User: How does a small helical binder fit a surface that mixes positively charged arginines, a serine-bearing loop and exposed aromatic rings? The target is a methylated-DNA-protein-cysteine methyltransferase related protein from an unclassified Pseudoxanthomonas.

Target: MAQDLSTPESRAQAILSAIRAVPAGQVAGYGEIARRAGLPGRARLVAQVLRKYGAPDLPWYRILLSSGQIAFPEGSKGYREQSQRLRAEGVKVVKGKVIGQKAAPSVDEQIWGPG

Starting 94-residue binder: SDAAEEKQIRRLKRRLRVIRRKLQKAADKGKKVPRKEVKRALDDRLDSLAKLEKNDGAAEAYESIDEVLENRDPPELSRASLRRIVRGLRILTQ

Reply: It has to balance charge, hydrogen bonding and shape. Every structure and outcome here is a computed prediction, not a measurement.

User: The first candidate combines A50H and E53A. In binder helix 2, A50 makes a backbone hydrogen bond to target R51, which loop residue E53 only grazes. What happens?

Reply: Predicted affinity decreases sharply. H50 lies against target A47 and Q48 without that bond, while A53 stays marginal. The ring may be too bulky, though neither change is isolated.

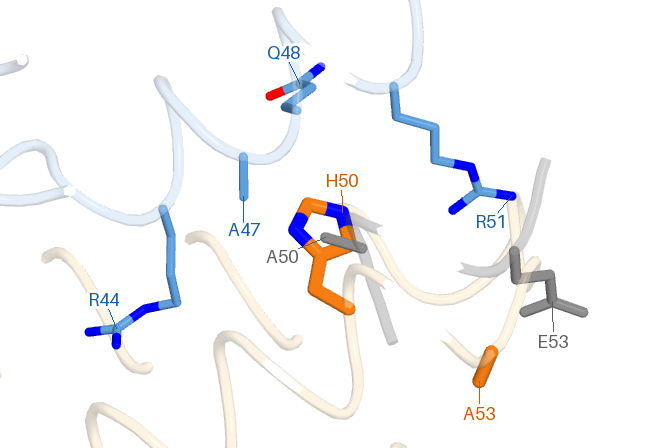
A50H and E53A near target R44, A47, Q48 and R51, with old side chains gray, new ones orange and target residues blue. Only one of the repeated predictions is pictured each time, with dashes for its possible hydrogen bonds; the discussion ignores those that don't recur across predictions.

User: What about D47Y? Binder D47 touches target Y30 and forms a salt bridge with target R44.

Reply: It ranks lower than the start. The tyrosine contacts target Y30, A43, R44 and L65, but wider packing apparently cannot replace the charge pair.

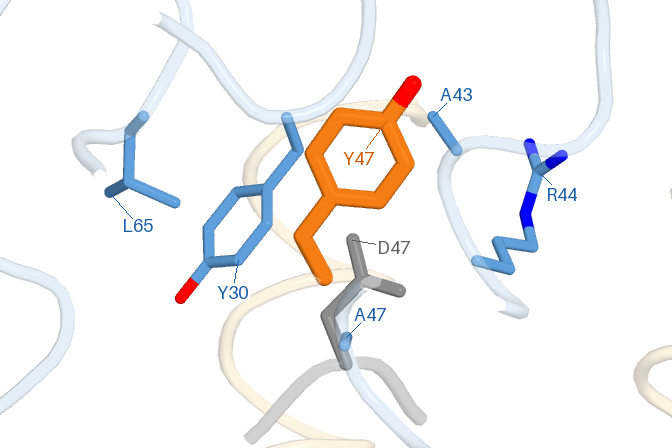
D47Y beside target Y30, A43, R44 and L65.

User: And L69I, in helix 3, where the leucine just brushes target R44?

Reply: Predicted affinity is essentially unchanged, so the starting design stays. Isoleucine is equally peripheral.

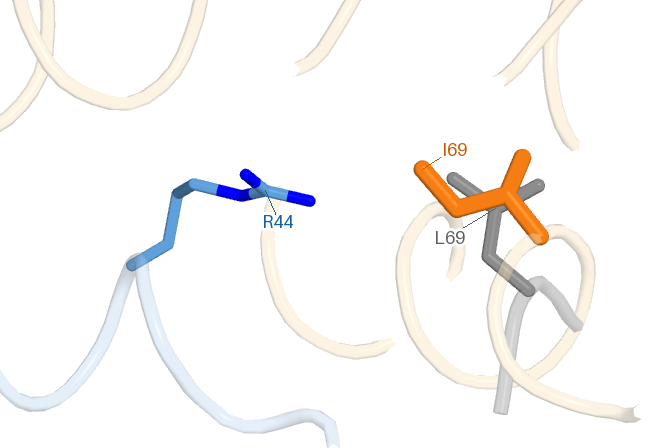
L69I beside target R44.

User: Next come A59T and E76I. A59, in helix 3, hardly reaches target Q48, and loop residue E76 has no lasting target contact.

Reply: The pair is expected to help, and both enter the best design so far. T59 hydrogen-bonds to target Q48, binder E63 gains a salt bridge with target R42, and I76 remains unengaged. The new hydroxyl is a plausible cause, but the two changes cannot be separated.

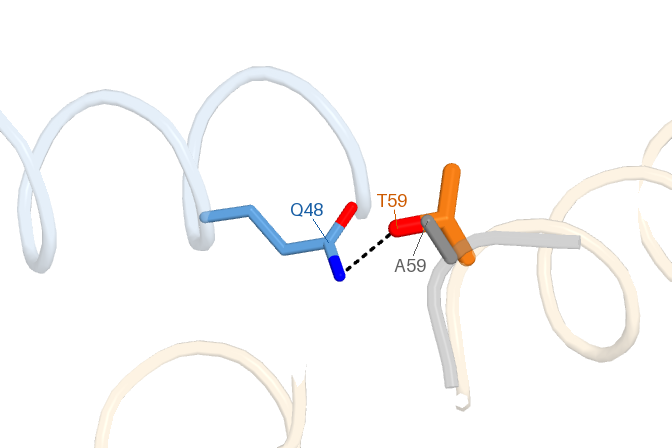
A59T beside target Q48.

User: How about A50G with K51Q? A50 now rests on target R44 besides bonding to R51. Its helix neighbor K51 lies against target L50, A71 and F72.

Reply: This is expected to be a weaker binder. G50 keeps the backbone bond but loses the packing, and Q51 hydrogen-bonds to target Y30 while touching F72. Removing the methyl group may loosen the fit or the helix, although glutamine could contribute.

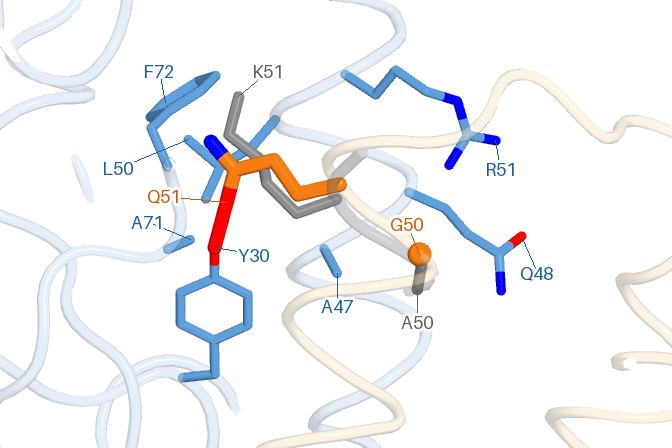
A50G and K51Q among target Y30, L50, R51, A71 and F72.

User: What do D44A and E53R do? D44, in helix 2, touches target L65 and hydrogen-bonds to S66 and S67. Binder E53 now has a backbone bond to target R51.

Reply: They are computed to be very unfavorable. The binder cannot be placed reliably, so its new contacts are unknown. Alanine cannot accept the serines' hydrogen bonds with its side chain, and arginine might repel target R51; either could matter.

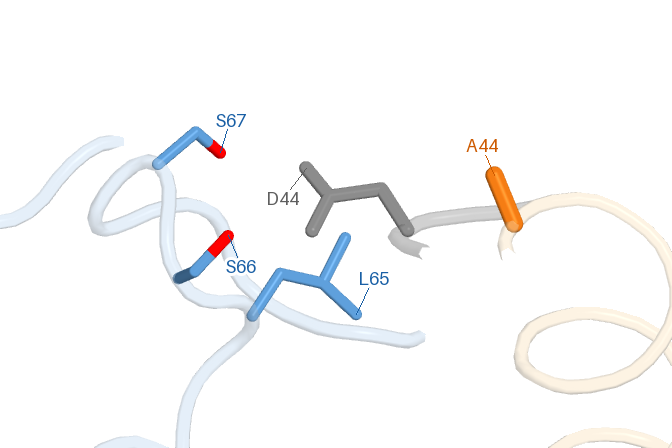
D44A beside target L65, S66 and S67.

User: And D43N with K54L? D43, in helix 2, forms a salt bridge with target R44, and loop residue K54 leans on target R51.

Reply: That candidate ranks far lower. N43 still hydrogen-bonds to target R44, and L54 still meets target R51. The lost charge pair is a reasonable suspect, though the leucine may share responsibility.

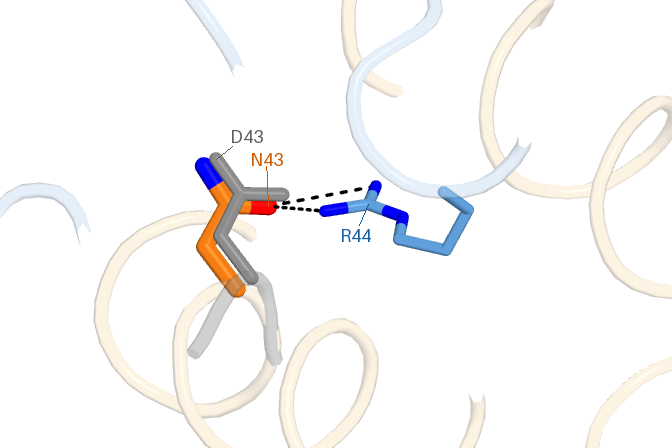
D43N beside target R44.

User: Suppose K51Q comes with L69V. The lysine contacts target L50, A71 and F72, and the leucine skims target R44.

Reply: The ranking is about level, and neither change is kept. Q51 bonds to target Y30 and touches L50 and F72, while V69 makes no consistent contact. Glutamine seems tolerable, which hints that glycine drove the earlier A50G and K51Q result.

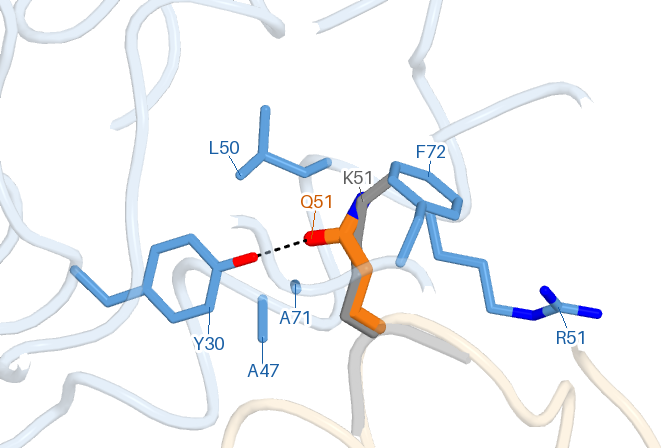
K51Q among target Y30, L50, A71 and F72.

User: What about A50T and N55F? A50 contacts target R44 and R51, while loop residue N55 sits at the fringe of target Q48 and R51.

Reply: Together they are expected to hurt badly. T50 presses on target R44, A47 and Q48 and loses the backbone bond, and F55 finds no stable partner. Like histidine, threonine may crowd position 50.

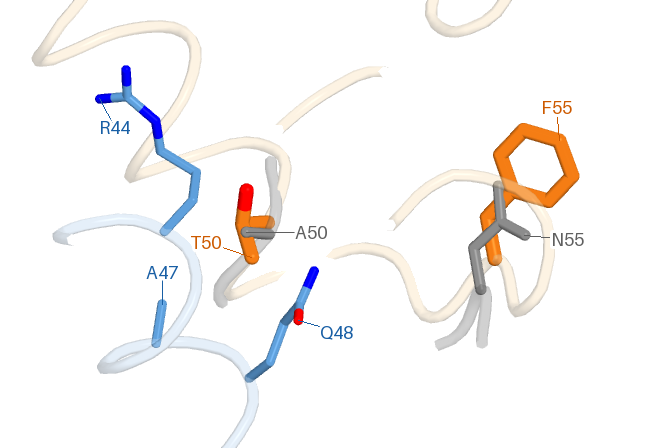
A50T and N55F with target R44, A47 and Q48.

User: And E53M alone, at the loop position whose backbone bonds to target R51?

Reply: Predicted affinity decreases. M53 keeps that bond, so the contacts do not explain the drop. Negative charge near the arginine might be useful even without a salt bridge.

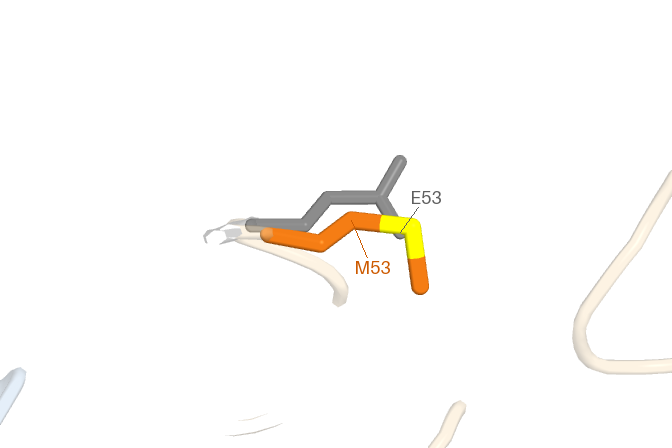
E53M, with no target residue near enough to draw.

User: What does K51L do, replacing the lysine that lies against target L50, A71 and F72?

Reply: It is expected to give a stronger binder, and it joins the best design so far. L51 nestles against target R51 and F72, and binder D43 adds a backbone bond to target R44. Leucine probably suits the aromatic ring and the arginine's hydrocarbon stem while removing a positive charge from a positive neighborhood.

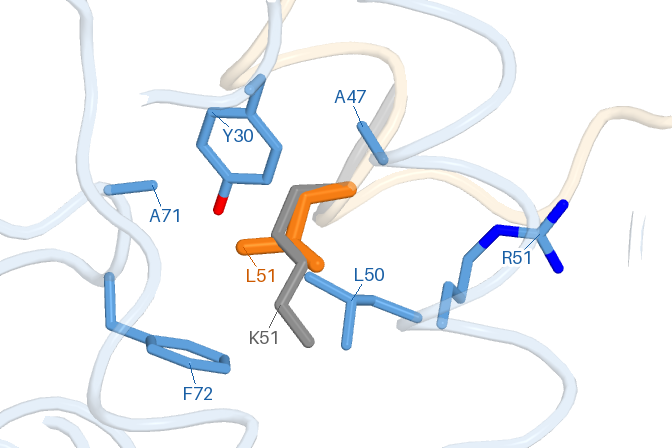
K51L among target L50, R51, A71 and F72.

User: Then A50L? The alanine still has its packing on target R44 and its backbone bond to target R51.

Reply: This ranks much lower. L50 of the binder meets target R44, A47 and Q48, but the backbone bond disappears. Binder L51 also leaves target F72, and binder E53 and T59 lose their hydrogen bonds. As a lone change, it supports the idea that bulk here displaces the neighbors.

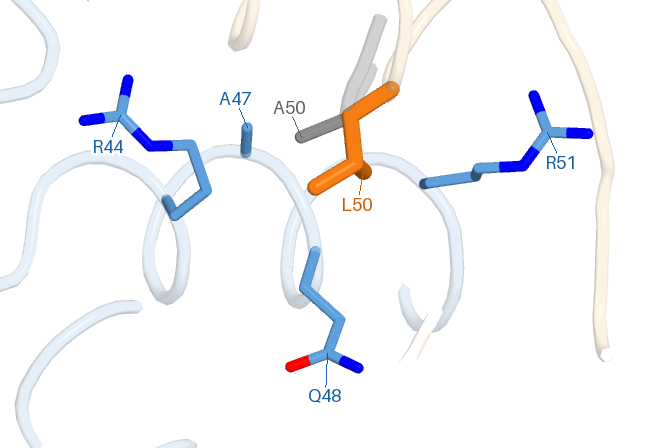
A50L among target R44, A47, Q48 and R51.

User: How do D44R and T59Y fare? D44 hydrogen-bonds to the side chains and backbone of target S66 and S67, and T59 bonds to target Q48.

Reply: Predicted affinity decreases steeply. The new arginine scarcely reaches the serine loop, and Y59 trades its hydrogen bond for packing on target L45 and Q48. Both polar attachments vanish, and either loss could be responsible.

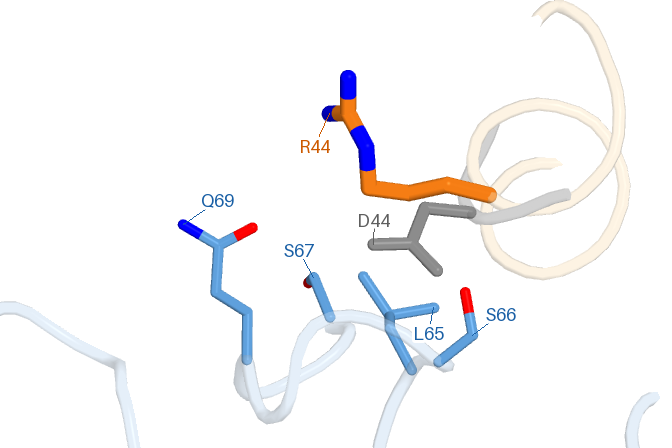
D44R near target L65, S66, S67 and Q69.

User: And E5I with D44S? E5, in helix 1, rests on target F72 and P73, while D44 holds the same serine loop.

Reply: The combination is computed to be strongly unfavorable. I5 contacts target P73 and S76, and S44 only grazes the loop. Serine probably lacks aspartate's reach and charge, although each of these changes to D44 comes with a second change.

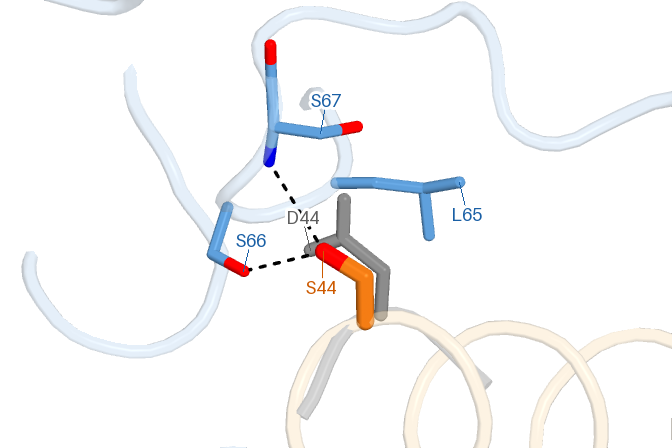
D44S beside target L65, S66 and S67.

User: What about D43P? D43 has both a salt bridge and a backbone bond to target R44.

Reply: It is expected to be a far weaker binder. No dependable arrangement of the complex emerges. Proline removes the charge and may also distort helix 2.

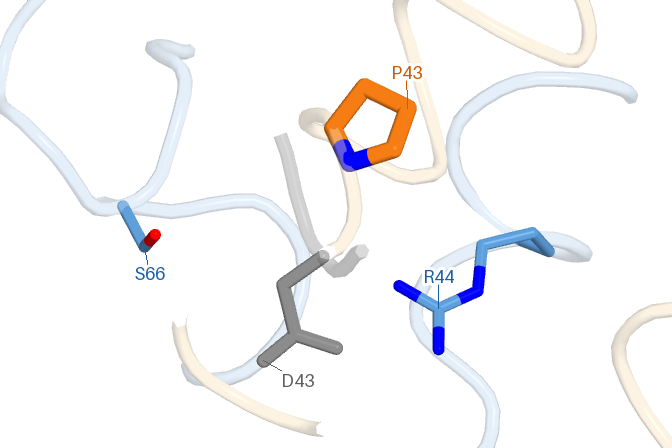
D43P laid onto the earlier design's pose, near target R44 and S66.

User: And L51N, where the leucine sits against target R51 and F72?

Reply: That is expected to hurt greatly. N51 hydrogen-bonds to target Y30 and the backbone of A71, but the leucine's packing is gone, and binder D44 loses a bond to target S66. Unlike the longer glutamine and lysine, asparagine does not touch target F72, which may explain the cost.

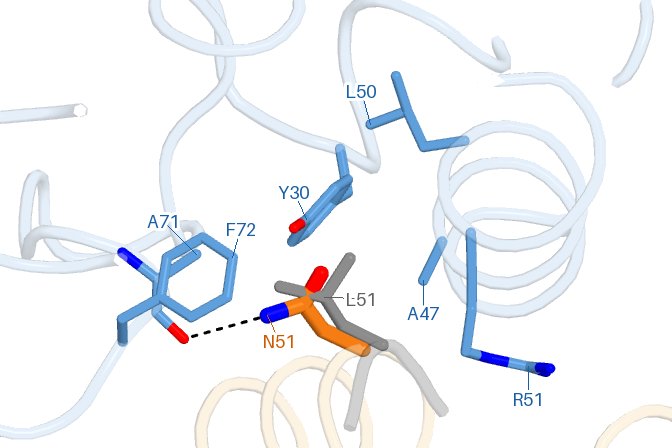
L51N among target Y30, R51, A71 and F72.

User: What happens with K54E, where the loop lysine leans on target R51?

Reply: Predicted affinity hardly moves, so K54 stays. E54 adds a salt bridge with target R51, while the backbone bonds to that arginine shift from binder A50 and E53 to L51 and L52. The rearrangement, or the cost of shedding water, may cancel the gain.

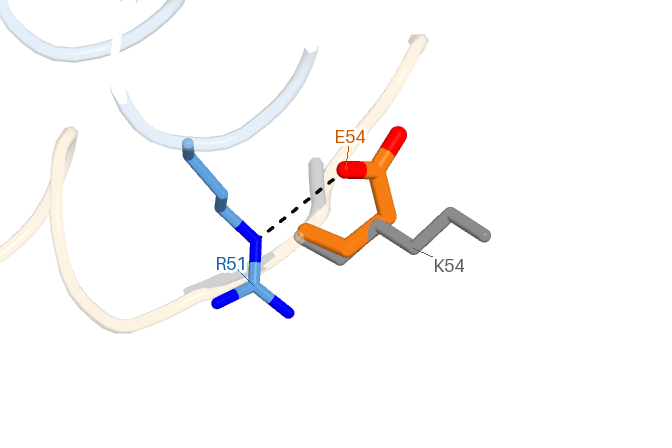
K54E beside target R51.

User: Which design is best overall?

Reply: The one carrying K51L, A59T and E76I, which ranks far higher than the start and has a confidently predicted interface.

Its sequence: SDAAEEKQIRRLKRRLRVIRRKLQKAADKGKKVPRKEVKRALDDRLDSLALLEKNDGATEAYESIDEVLENRDPPILSRASLRRIVRGLRILTQ

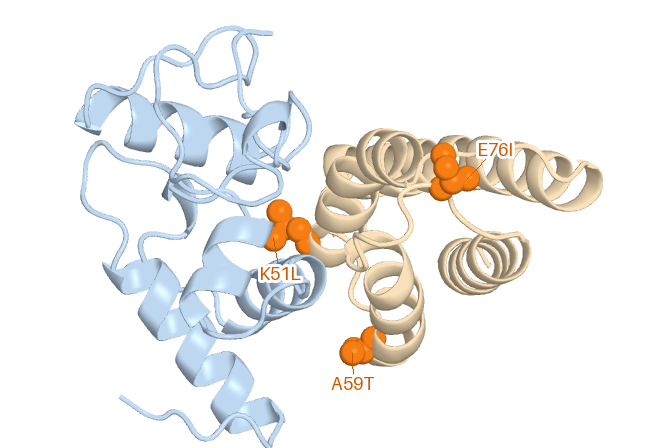
The final complex, with the target pale blue, the binder pale orange and the side chains changed by K51L, A59T and E76I as orange spheres.

User: So what does this target want from a binder?

Reply: The predictions favor an acidic face on helix 2, with D43 and D47 pairing with target R44, and D44 hydrogen-bonding to target S66 and S67. Further along, they favor a small alanine at binder position 50 and a nonpolar leucine at 51, which joins binder L52 on target F72. Glutamate is preferred to methionine at 53.

Helix 3 supports this face through salt bridges from E63 to target R42 and from D66 to target R44, and possibly through T59's bond to target Q48. Helix 1 covers target P73 and S76.

The predictions argue against bulk at binder position 50, a short polar residue at 51, proline at 43 and giving up the helix 2 aspartates. Extra contacts alone do not raise predicted affinity, particularly when they displace existing ones.